Substitutions in an antibody Fv modelled against a cyanobacterial transposase protein

The binder covers a surface of helices and adjoining loops, mixing aromatic, aliphatic and charged side chains, on a putative helix-turn-helix domain-containing transposase protein from Cyanophyceae. All structures and binding outcomes here are predictions, with no experimental measurements behind them.

Target sequence, possibly a single domain: MAKHAGYARFVFNWGLHLWRSAYEEGLKPNINSIKKVFTHYVKPQYPWMSELSSKVYQYAFINLGDAFKRFFKGISSYPII

Starting Fv: VH: EVQLVQSGAELKKPGESLKISCKASGYSFTKYAIVWVRQMPGEGLEWMGSIDPSDSDTRYSLSFEGRVTFSVDKSTTTAYLQWSSLKVSDSAIYYCARLLNLADFVYVLDPWGQGTLVTVSS VL: DIVMTQSPSSLSASVGDRVTITCRASQSITYPPNWYQQKPGKAPKVLIYAADTLTSGIPSRFSGSGSGSHFTLTISSLQPEDFATYYCQEFDRSGRVTFGQGTKVEIK

Modelled complex:
């Protein structure tokens, strides 16, 4: 329980940081791409992550994606001219 | 707007010294490293090394160690590339670029300066 | 040190063609690679970062893919403004920067 909560928090915070950094730099963050970077390049750096359920990081990215959909929906709902 | 603006083209003779500049604006200068890249005429991109402006920690490519010096001036947010004694083989375009750290394990070179043409001829 | 080998080194193609450029690392890479576009007389610019993410203002005809040691850049329908040299780029664990040798794309 505690290990899964720590894992979920790590993944959410890492993904949020990447998204925010890219957004602030005008690099068009993409949540699906961020998830791929995590699975291919970040997760292998931490052997303990392979011992925990993959649903933990998948759920973290679902939550992160929902937060960004609300943010982008607000922006895209107001035409910018 | 984040920008790197480099000093103008240089025409030099072998044995002369040279210091070229890369002025950063639009971001916190000490937050990201500056990378120097050489492009010889008609050739590809070649990493020369990197400097961390916060503490002047430097890393040189093996090919350039002992040949060039990197430095920074925090008060003018400017990075410098310097030769003590130019050779004809130093004729190239030199770029600076910001090493953007977006997250752990995610890096990209953005933006790049416009380049400085250095011509060394007898 | 990691060596990044691009293929082909040059190609000629017509407007509308699908173009694929490959980049192979000499070992499995640990950081997501980047792709840069350089037009004659201009500085390189970031095209794709983090393996497959397009930067702002880059058309969706560009795409990146691959993992491990093999990566591709694809232009689905080549446009006149796409004639340039393309570089893949990687970081090793020691913080060294490595570029591929470049692929020059020319109009037929």
């Amino acid at each position: 329980m505690a290990k899964h909560a720590g894992y979920a928090r790590f993944v959410f915070n890492w993904g949020l940081h990447l998204w925010r950094s890219a957004y602030e730099e005008g690099l068009k963050p993409n949540i699906n791409s961020i998830k791929k970077v995590f699975t291919h390049y970040v997760k292998p750096q931490y052997p303990w992550m392979s011992e925990l359920s993959s649903k933990v990081y998948q759920y973290a990215f679902i939550n992160l994606g929902d937060a960004f959909k609300r943010f982008f929906k607000g922006i895209s709902s107001y035409p910018i001219i | 707007e984040v920008q790197l603006v480099q000093s103008g083209a240089e025409l030099k003779k072998p044995g002369e010294s040279l210091k070229i500049s890369c002025k950063a604006s639009g971001y916190s200068f000490t937050k990201y490293a500056i990378v120097w890249v050489r492009q010889m005429p008609g050739e590809g991109l070649e990493w020369m090394g990197s400097i961390d402006p916060s503490d002047s920690d430097t890393r040189y490519s093996l090919s350039f160690e002992g040949r060039v010096t990197f430095s920074v001036d925090k008060s003018t947010t400017t990075a410098y590339l310097q030769w003590s004694s130019l050779k004809v083989s130093d004729s190239a375009i030199y770029y600076c670029a910001r090493l953007l750290n977006l997250a752990d394990f995610v890096y990209v070179l953005d933006p790049w300066g416009q380049g400085t043409l250095v011509t060394v001829s007898s | 040190d990691i060596v990044m080998t691009q293929s082909p080194s040059s190609l000629s193609a017509s407007v509308g063609d699908r173009v694929t450029i490959t980049c192979r690392a000499s070992q499995s890479i640990t950081y997501p690679p980047n792709w840069y576009q350089q037009k004659p007389g201009k500085a390189p610019k970031v095209l794709i970062y983090a393996a497959d993410t397009l930067t702002s203002g880059i058309p969706s005809r560009f795409s990146g893919s691959g993992s491990g040691s093999h990566f591709t850049l694809t232009i689905s329908s080549l446009q006149p403004e796409d004639f340039a040299t393309y570089y893949c780029q990687e970081f090793d664990r020691s913080g060294r920067v490595t570029f591929g040798q470049g692929t020059k794309v020319e109009i037929k």

HC and LC denote the binder's heavy and light chains, each numbered sequentially rather than by an antibody convention. Initially, HC CDR3 lies against target W14, L18, S21, E25 and L27 and reaches V42, Q45 and Y46. LC CDR2 and the preceding framework meet target G26, L27, S33 and K36, while LC CDR1 rests on Y41. Each design is built on and compared with the current lead, at first the starting Fv.

The first design is HC L102I + LC T30Y + LC D52Y + LC T53I. HC L102 packs against target L18, S21 and L27, with a backbone hydrogen bond to S21, and LC T30 grazes Y41 and Q45. LC D52 and T53 both hydrogen-bond to target S33, and D52 forms a salt bridge with K36. The combination is predicted to be a setback and is not kept. No reliable pose emerges. Lost polar contacts or altered branching at HC 102 could each be responsible.

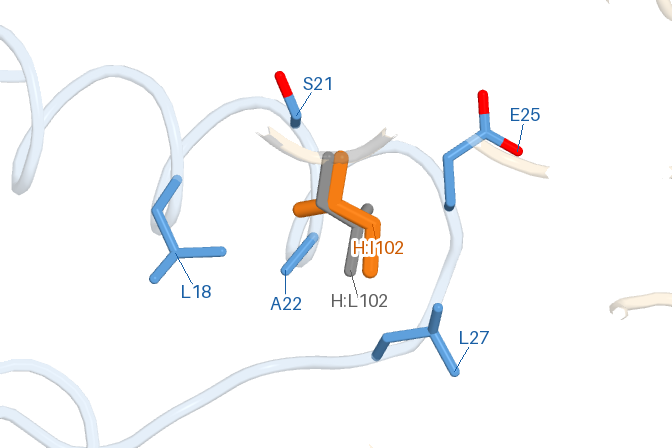
HC L102I near target L18, S21, A22, E25 and L27, with the old side chain in gray, the new one in orange and target residues in blue. Here and below, any dashes link polar atoms that lie close in one sampled model; the text goes by what most predictions agree on, which may be fewer bonds.

HC D110N changes a CDR3 aspartate that only brushes target L27. After this substitution, the binder is predicted to bind more tightly, and the design becomes the current lead. The asparagine is just as peripheral, so the contacts do not explain the gain. Removing a negative charge may affect the loop's conformation or its electrostatic surroundings.

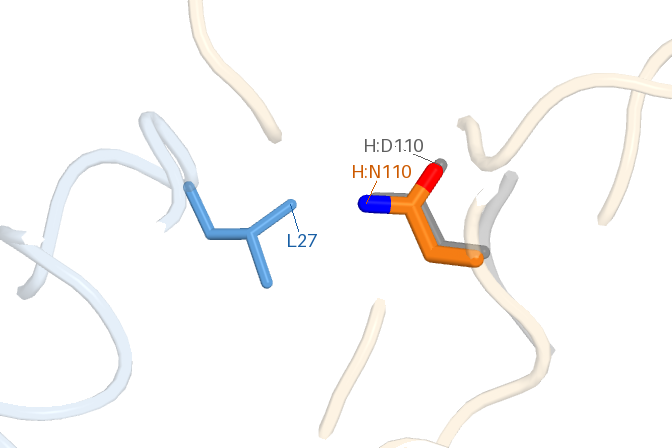
HC D110N beside target L27.

Next comes LC P32S + P33R + Y49F + T55A. P32 rests on target Y41, which P33 now only grazes. Y49 packs against target A22 and L27 and hydrogen-bonds to the L27 backbone, and T55 also leans on L27. In the prediction, this mutant looks like a step backward and is dropped. F49 keeps its L27 packing but lacks the hydroxyl for the bond, and the other new residues make little contact. LC T30 gains a backbone hydrogen bond to target Q45, while LC D52 and T53 lose their bonds to S33 and K36, suggesting a broader loosening of the LC.

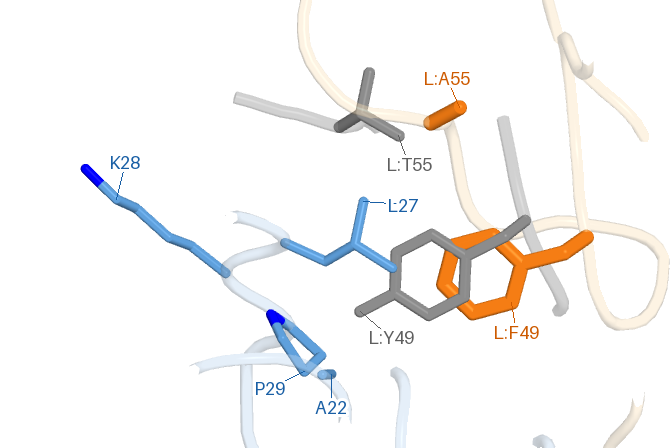
LC Y49F and T55A with target A22, L27, K28 and P29.

HC V106I adds one carbon to a CDR3 valine that sits against target L18. Its expected effect is to reduce binding, so the valine stays. The isoleucine touches target W14 and V37 as well as L18, yet the wider contact brings no benefit. The space may be too snug for the larger side chain.

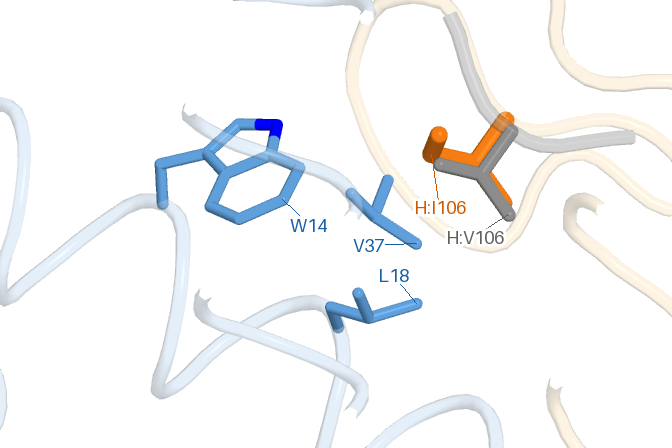
HC V106I among target W14, L18 and V37.

In HC L102I + LC Y31M + LC P33F + LC L54P, the leucine against target L18, S21 and L27 changes along with three marginal residues. LC Y31 and P33 skim target Y41, and LC L54 skims L27 and K28. The model estimates greatly diminished binding, and the design is discarded. It has no dependable pose. Removing one proline and introducing another could reshape the LC loops, but their effect cannot be separated from that of HC L102I.

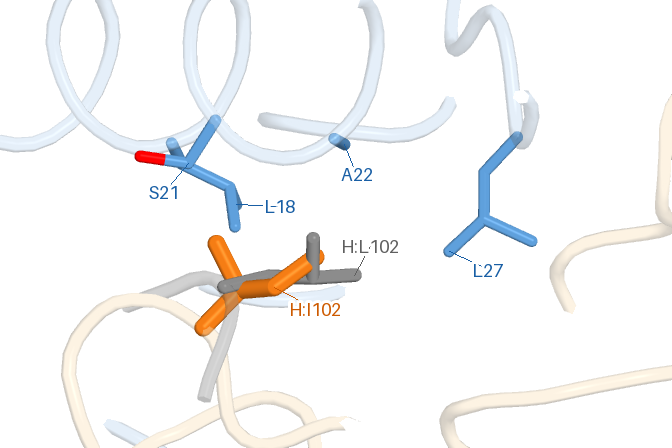
HC L102I with target L18, S21, A22 and L27.

HC R98Y + HC L102E + LC P33A + LC Y49T replaces the arginine paired with target E25, the leucine on L18, S21 and L27, the proline near Y41 and the tyrosine on A22 and L27. This form is predicted to perform far worse than the current lead and is set aside. Its placement is unresolved. Plausibly, losing a salt bridge, shrinking an aromatic contact and putting a carboxylate on a hydrophobic patch are too costly together.

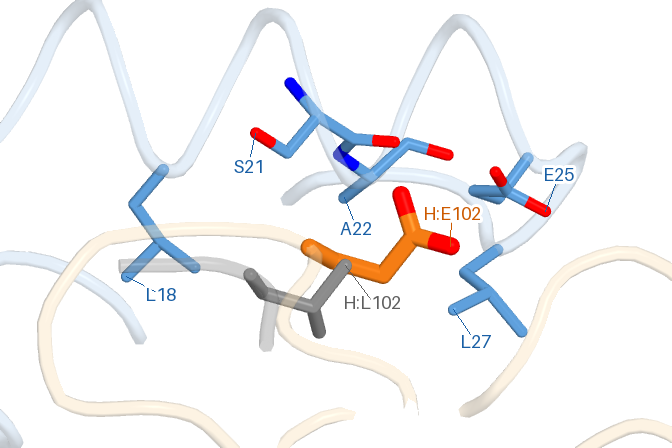
HC L102E, laid onto the earlier design's pose, with target L18, S21, A22, E25 and L27.

HC L102S alters only the leucine lying across target L18, S21 and L27. It is expected to be a major setback, and leucine is retained. No convincing pose is found. Serine could in principle offer the same backbone hydrogen bond, so the loss points to the leucine's hydrophobic bulk as an anchor.

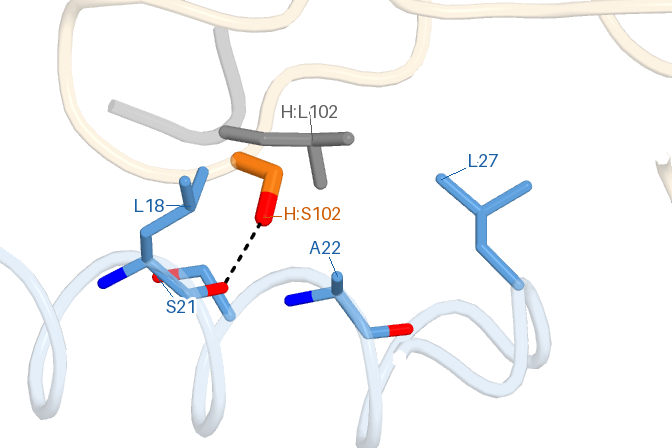
HC L102S with target L18, S21, A22 and L27.

LC I29L exchanges a CDR1 isoleucine, in faint contact with target Y41, for its isomer. Afterward the binder is predicted to bind as before, and the current lead stands. Leucine is equally distant, which probably leaves little for the change in branching to affect.

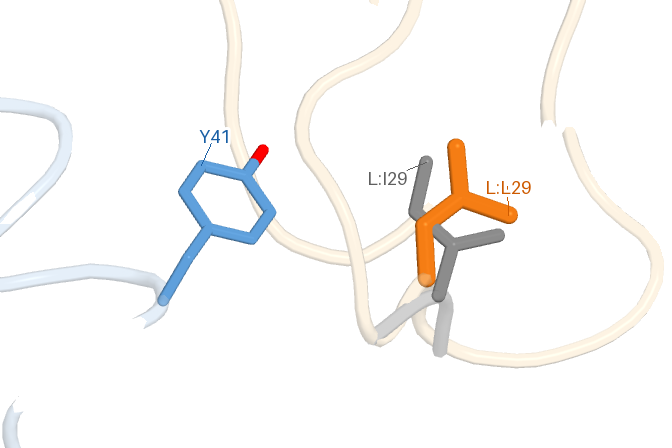
LC I29L near target Y41.

HC L100N + HC F105T + LC T53S + LC T55I involves both chains. HC L100 packs against target E25, and HC F105 against V42, Q45 and Y46. LC T53 bonds to target S33, and LC T55 rests on L27. Computationally, the mutant looks like a step backward and is not adopted. The new LC residues preserve their contacts, but HC N100 hardly reaches E25, and HC T105 instead packs against and hydrogen-bonds to target W14. HC Y32 gains a bond to E25, while the CDR3 backbone loses those to S21 and W14. The smaller, polar HC residues may seat the loop less well, though neither is tested alone.

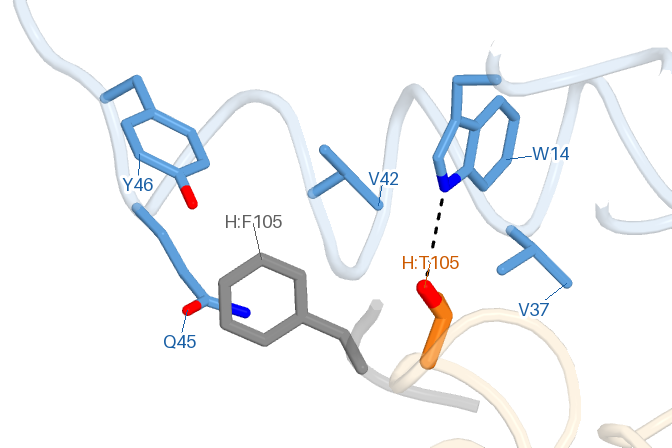
HC F105T with target W14, V37, V42, Q45 and Y46.

LC D52E lengthens the aspartate that engages target S33 and K36. Its predicted effect on binding is essentially nil, and it is not carried forward. Glutamate keeps the K36 salt bridge but gives up the S33 hydrogen bond, suggesting that this particular bond is dispensable while the charge pair holds.

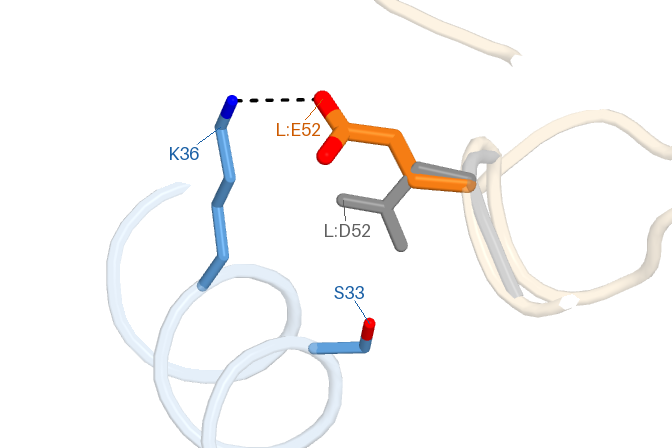
LC D52E with target S33 and K36.

HC R98M replaces the salt-bridge partner of target E25 with a long, neutral side chain. The model estimates diminished binding, so the current lead is unchanged. Methionine scarcely contacts E25, which implies that the positive charge matters and length alone is insufficient.

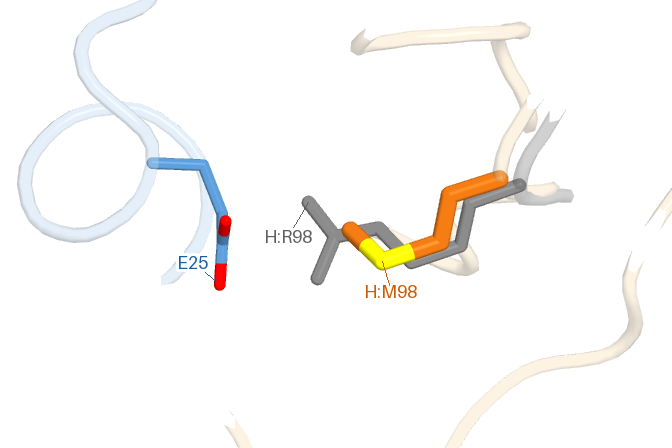
HC R98M facing target E25.

HC R98A + LC Y31W + LC T53V + LC S56W changes that same arginine, the tyrosine skimming target Y41, and the residues that hydrogen-bond to target S33 and the G26 backbone. This form is expected to perform far worse than the current lead and is dropped. It cannot be placed with confidence. Losing the salt bridge probably contributes, and the missing hydroxyls and two bulky indoles may add to the cost.

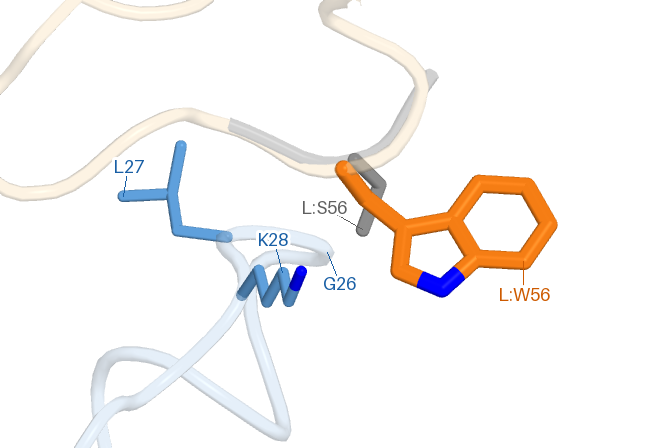
LC S56W with target G26, L27 and K28.

LC Y31L replaces the tyrosine at the edge of target Y41. It is predicted to be a wash, and the current lead stays. Leucine remains marginal, so the aromatic ring appears unnecessary. LC T30 gains a backbone hydrogen bond to target Q45 and HC L102 reaches A22, without evident benefit.

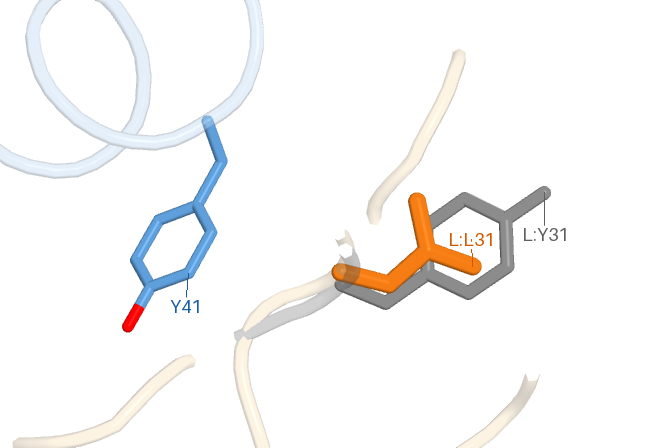
LC Y31L near target Y41.

LC Y49W enlarges the framework tyrosine that packs against target A22 and L27 and bonds to the L27 backbone. With tryptophan, the binder is expected to bind as before, and tyrosine is kept. The indole preserves those contacts and extends to target L18 and P29. Either aromatic hydrogen-bond donor seems to suit this spot.

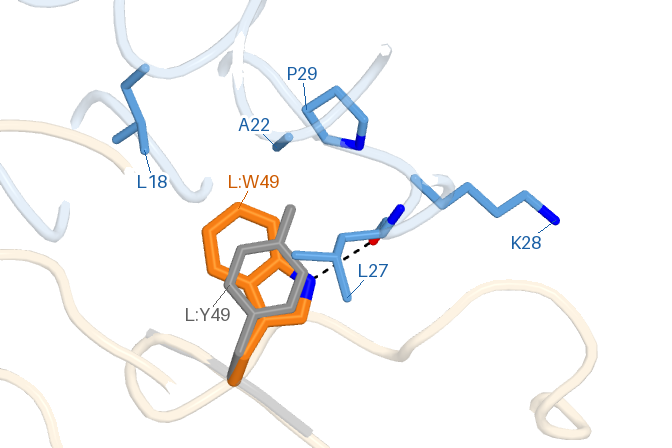
LC Y49W with target L18, A22, L27, K28 and P29.

HC D52R + HC D55N + HC R98K + LC Y31L alters two CDR2 aspartates with no persistent target contact, the arginine paired with target E25 and the tyrosine near Y41. In the model, this mutant looks like an improvement and becomes the current lead. HC K98 maintains the salt bridge, LC L31 stays peripheral, and LC T30 gains its backbone bond to target Q45. HC R52 and N55 make no lasting contact. Since LC Y31L alone is neutral in the prediction, the HC changes probably contribute, perhaps through a more positive charge, but none can be singled out.

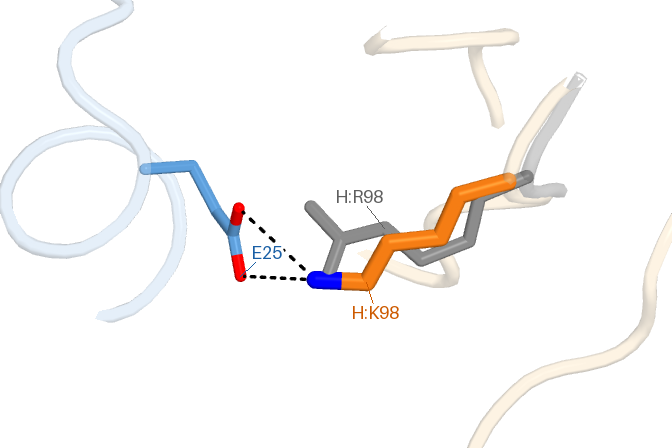
HC R98K facing target E25.

HC F105Y adds a hydroxyl to the ring resting on target V42, Q45 and Y46. It is predicted to do essentially nothing to binding and is not retained. Tyrosine keeps the packing and adds a hydrogen bond to target Y46, whose value may be offset by stripping water from the hydroxyl.

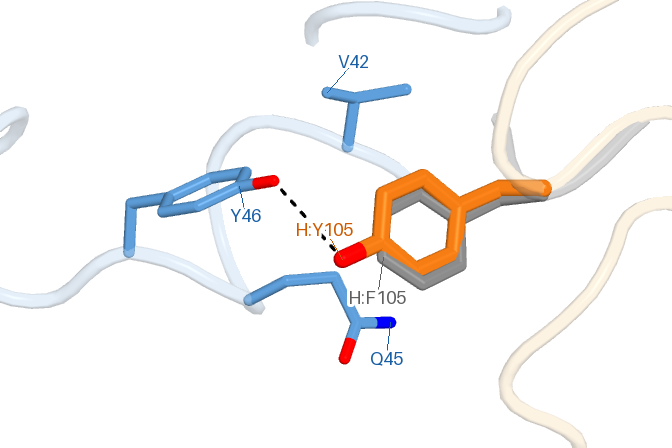
HC F105Y with target V42, Q45 and Y46.

LC L54Y replaces a CDR2 leucine that grazes target K28. The model estimates no change in binding, leaving the current lead in place. The ring packs against K28, but LC T53 and S56 lose their hydrogen bonds to target S33 and G26, so gain and loss may cancel.

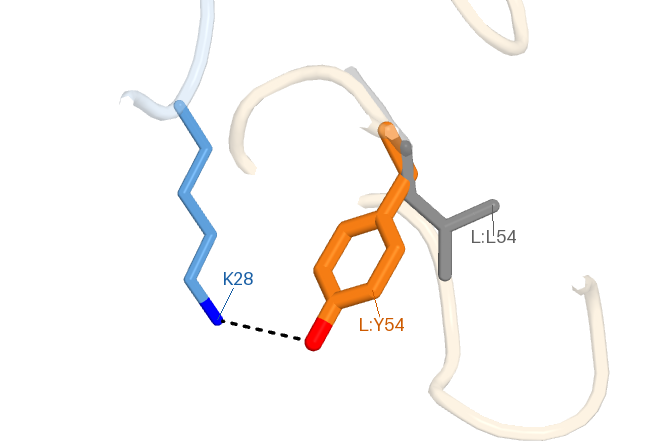
LC L54Y beside target K28.

LC F91K changes a CDR3 phenylalanine with no sustained target contact. This form is predicted to perform better than the current lead and replaces it. The lysine also stays off the target, but the HC CDR3 contacts shift. HC L102 gains target A22, HC A103 gains H17 and HC F105 gains W14, while L102 loses its L27 contact and the backbone bonds to S21 and W14 disappear. The benefit is presumably indirect, through reseating of this loop or the added charge.

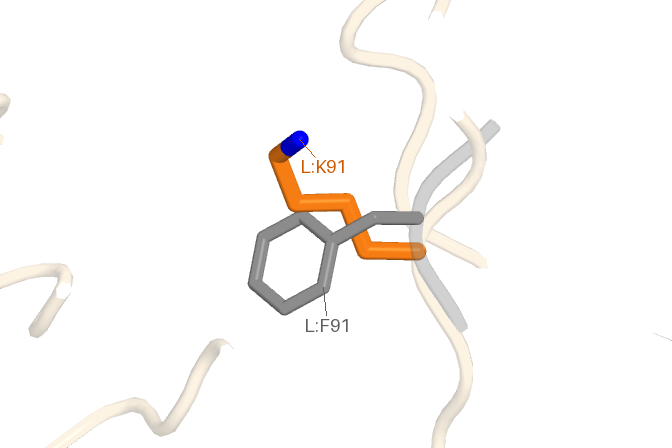
LC F91K, with no target residue close enough to be drawn.

The best design overall carries HC D52R + D55N + R98K + D110N and LC Y31L + F91K. It is predicted to bind far better than the starting Fv, although its interface is modelled with only moderate confidence.

Final Fv: VH: EVQLVQSGAELKKPGESLKISCKASGYSFTKYAIVWVRQMPGEGLEWMGSIRPSNSDTRYSLSFEGRVTFSVDKSTTTAYLQWSSLKVSDSAIYYCAKLLNLADFVYVLNPWGQGTLVTVSS VL: DIVMTQSPSSLSASVGDRVTITCRASQSITLPPNWYQQKPGKAPKVLIYAADTLTSGIPSRFSGSGSGSHFTLTISSLQPEDFATYYCQEKDRSGRVTFGQGTKVEIK

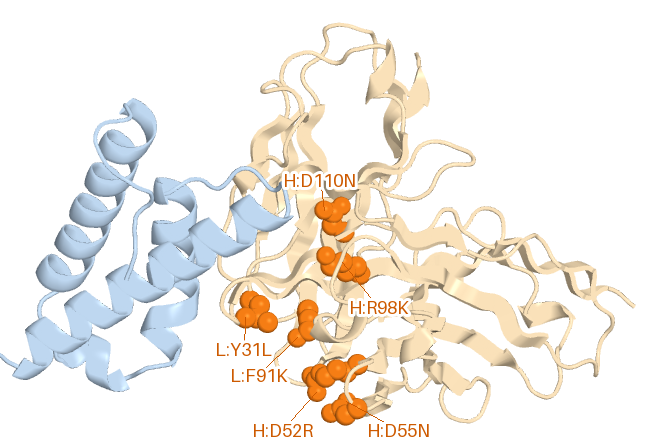
The final complex, with the target in pale blue, the binder in pale orange and side chains that differ from the start as orange spheres.

For this target, the predictions favor a hydrophobic HC CDR3 against the helical surface, with leucine at HC 102 on target L18, S21 and A22, and valine at HC 106 on L18 and V37. Phenylalanine or tyrosine suits HC 105, near target V42 and Q45. Target E25 calls for a positive side chain at HC 98, supported in the final model by HC Y32 and L100. On the LC, tyrosine or tryptophan fits position 49 against target L27, and either acidic residue at 52 pairs with K36. Small hydroxyl residues at LC 53 and 56 bond to target S33 and G26, though neither is varied alone.

The predictions argue against serine at HC 102, isoleucine at HC 106, a neutral residue at HC 98 and replacing several well-engaged residues at once. Added contacts alone do not ensure a predicted gain. Every favored design instead preserves the main anchors and makes the binder more positive at positions with little or no target contact, a pattern whose cause remains uncertain.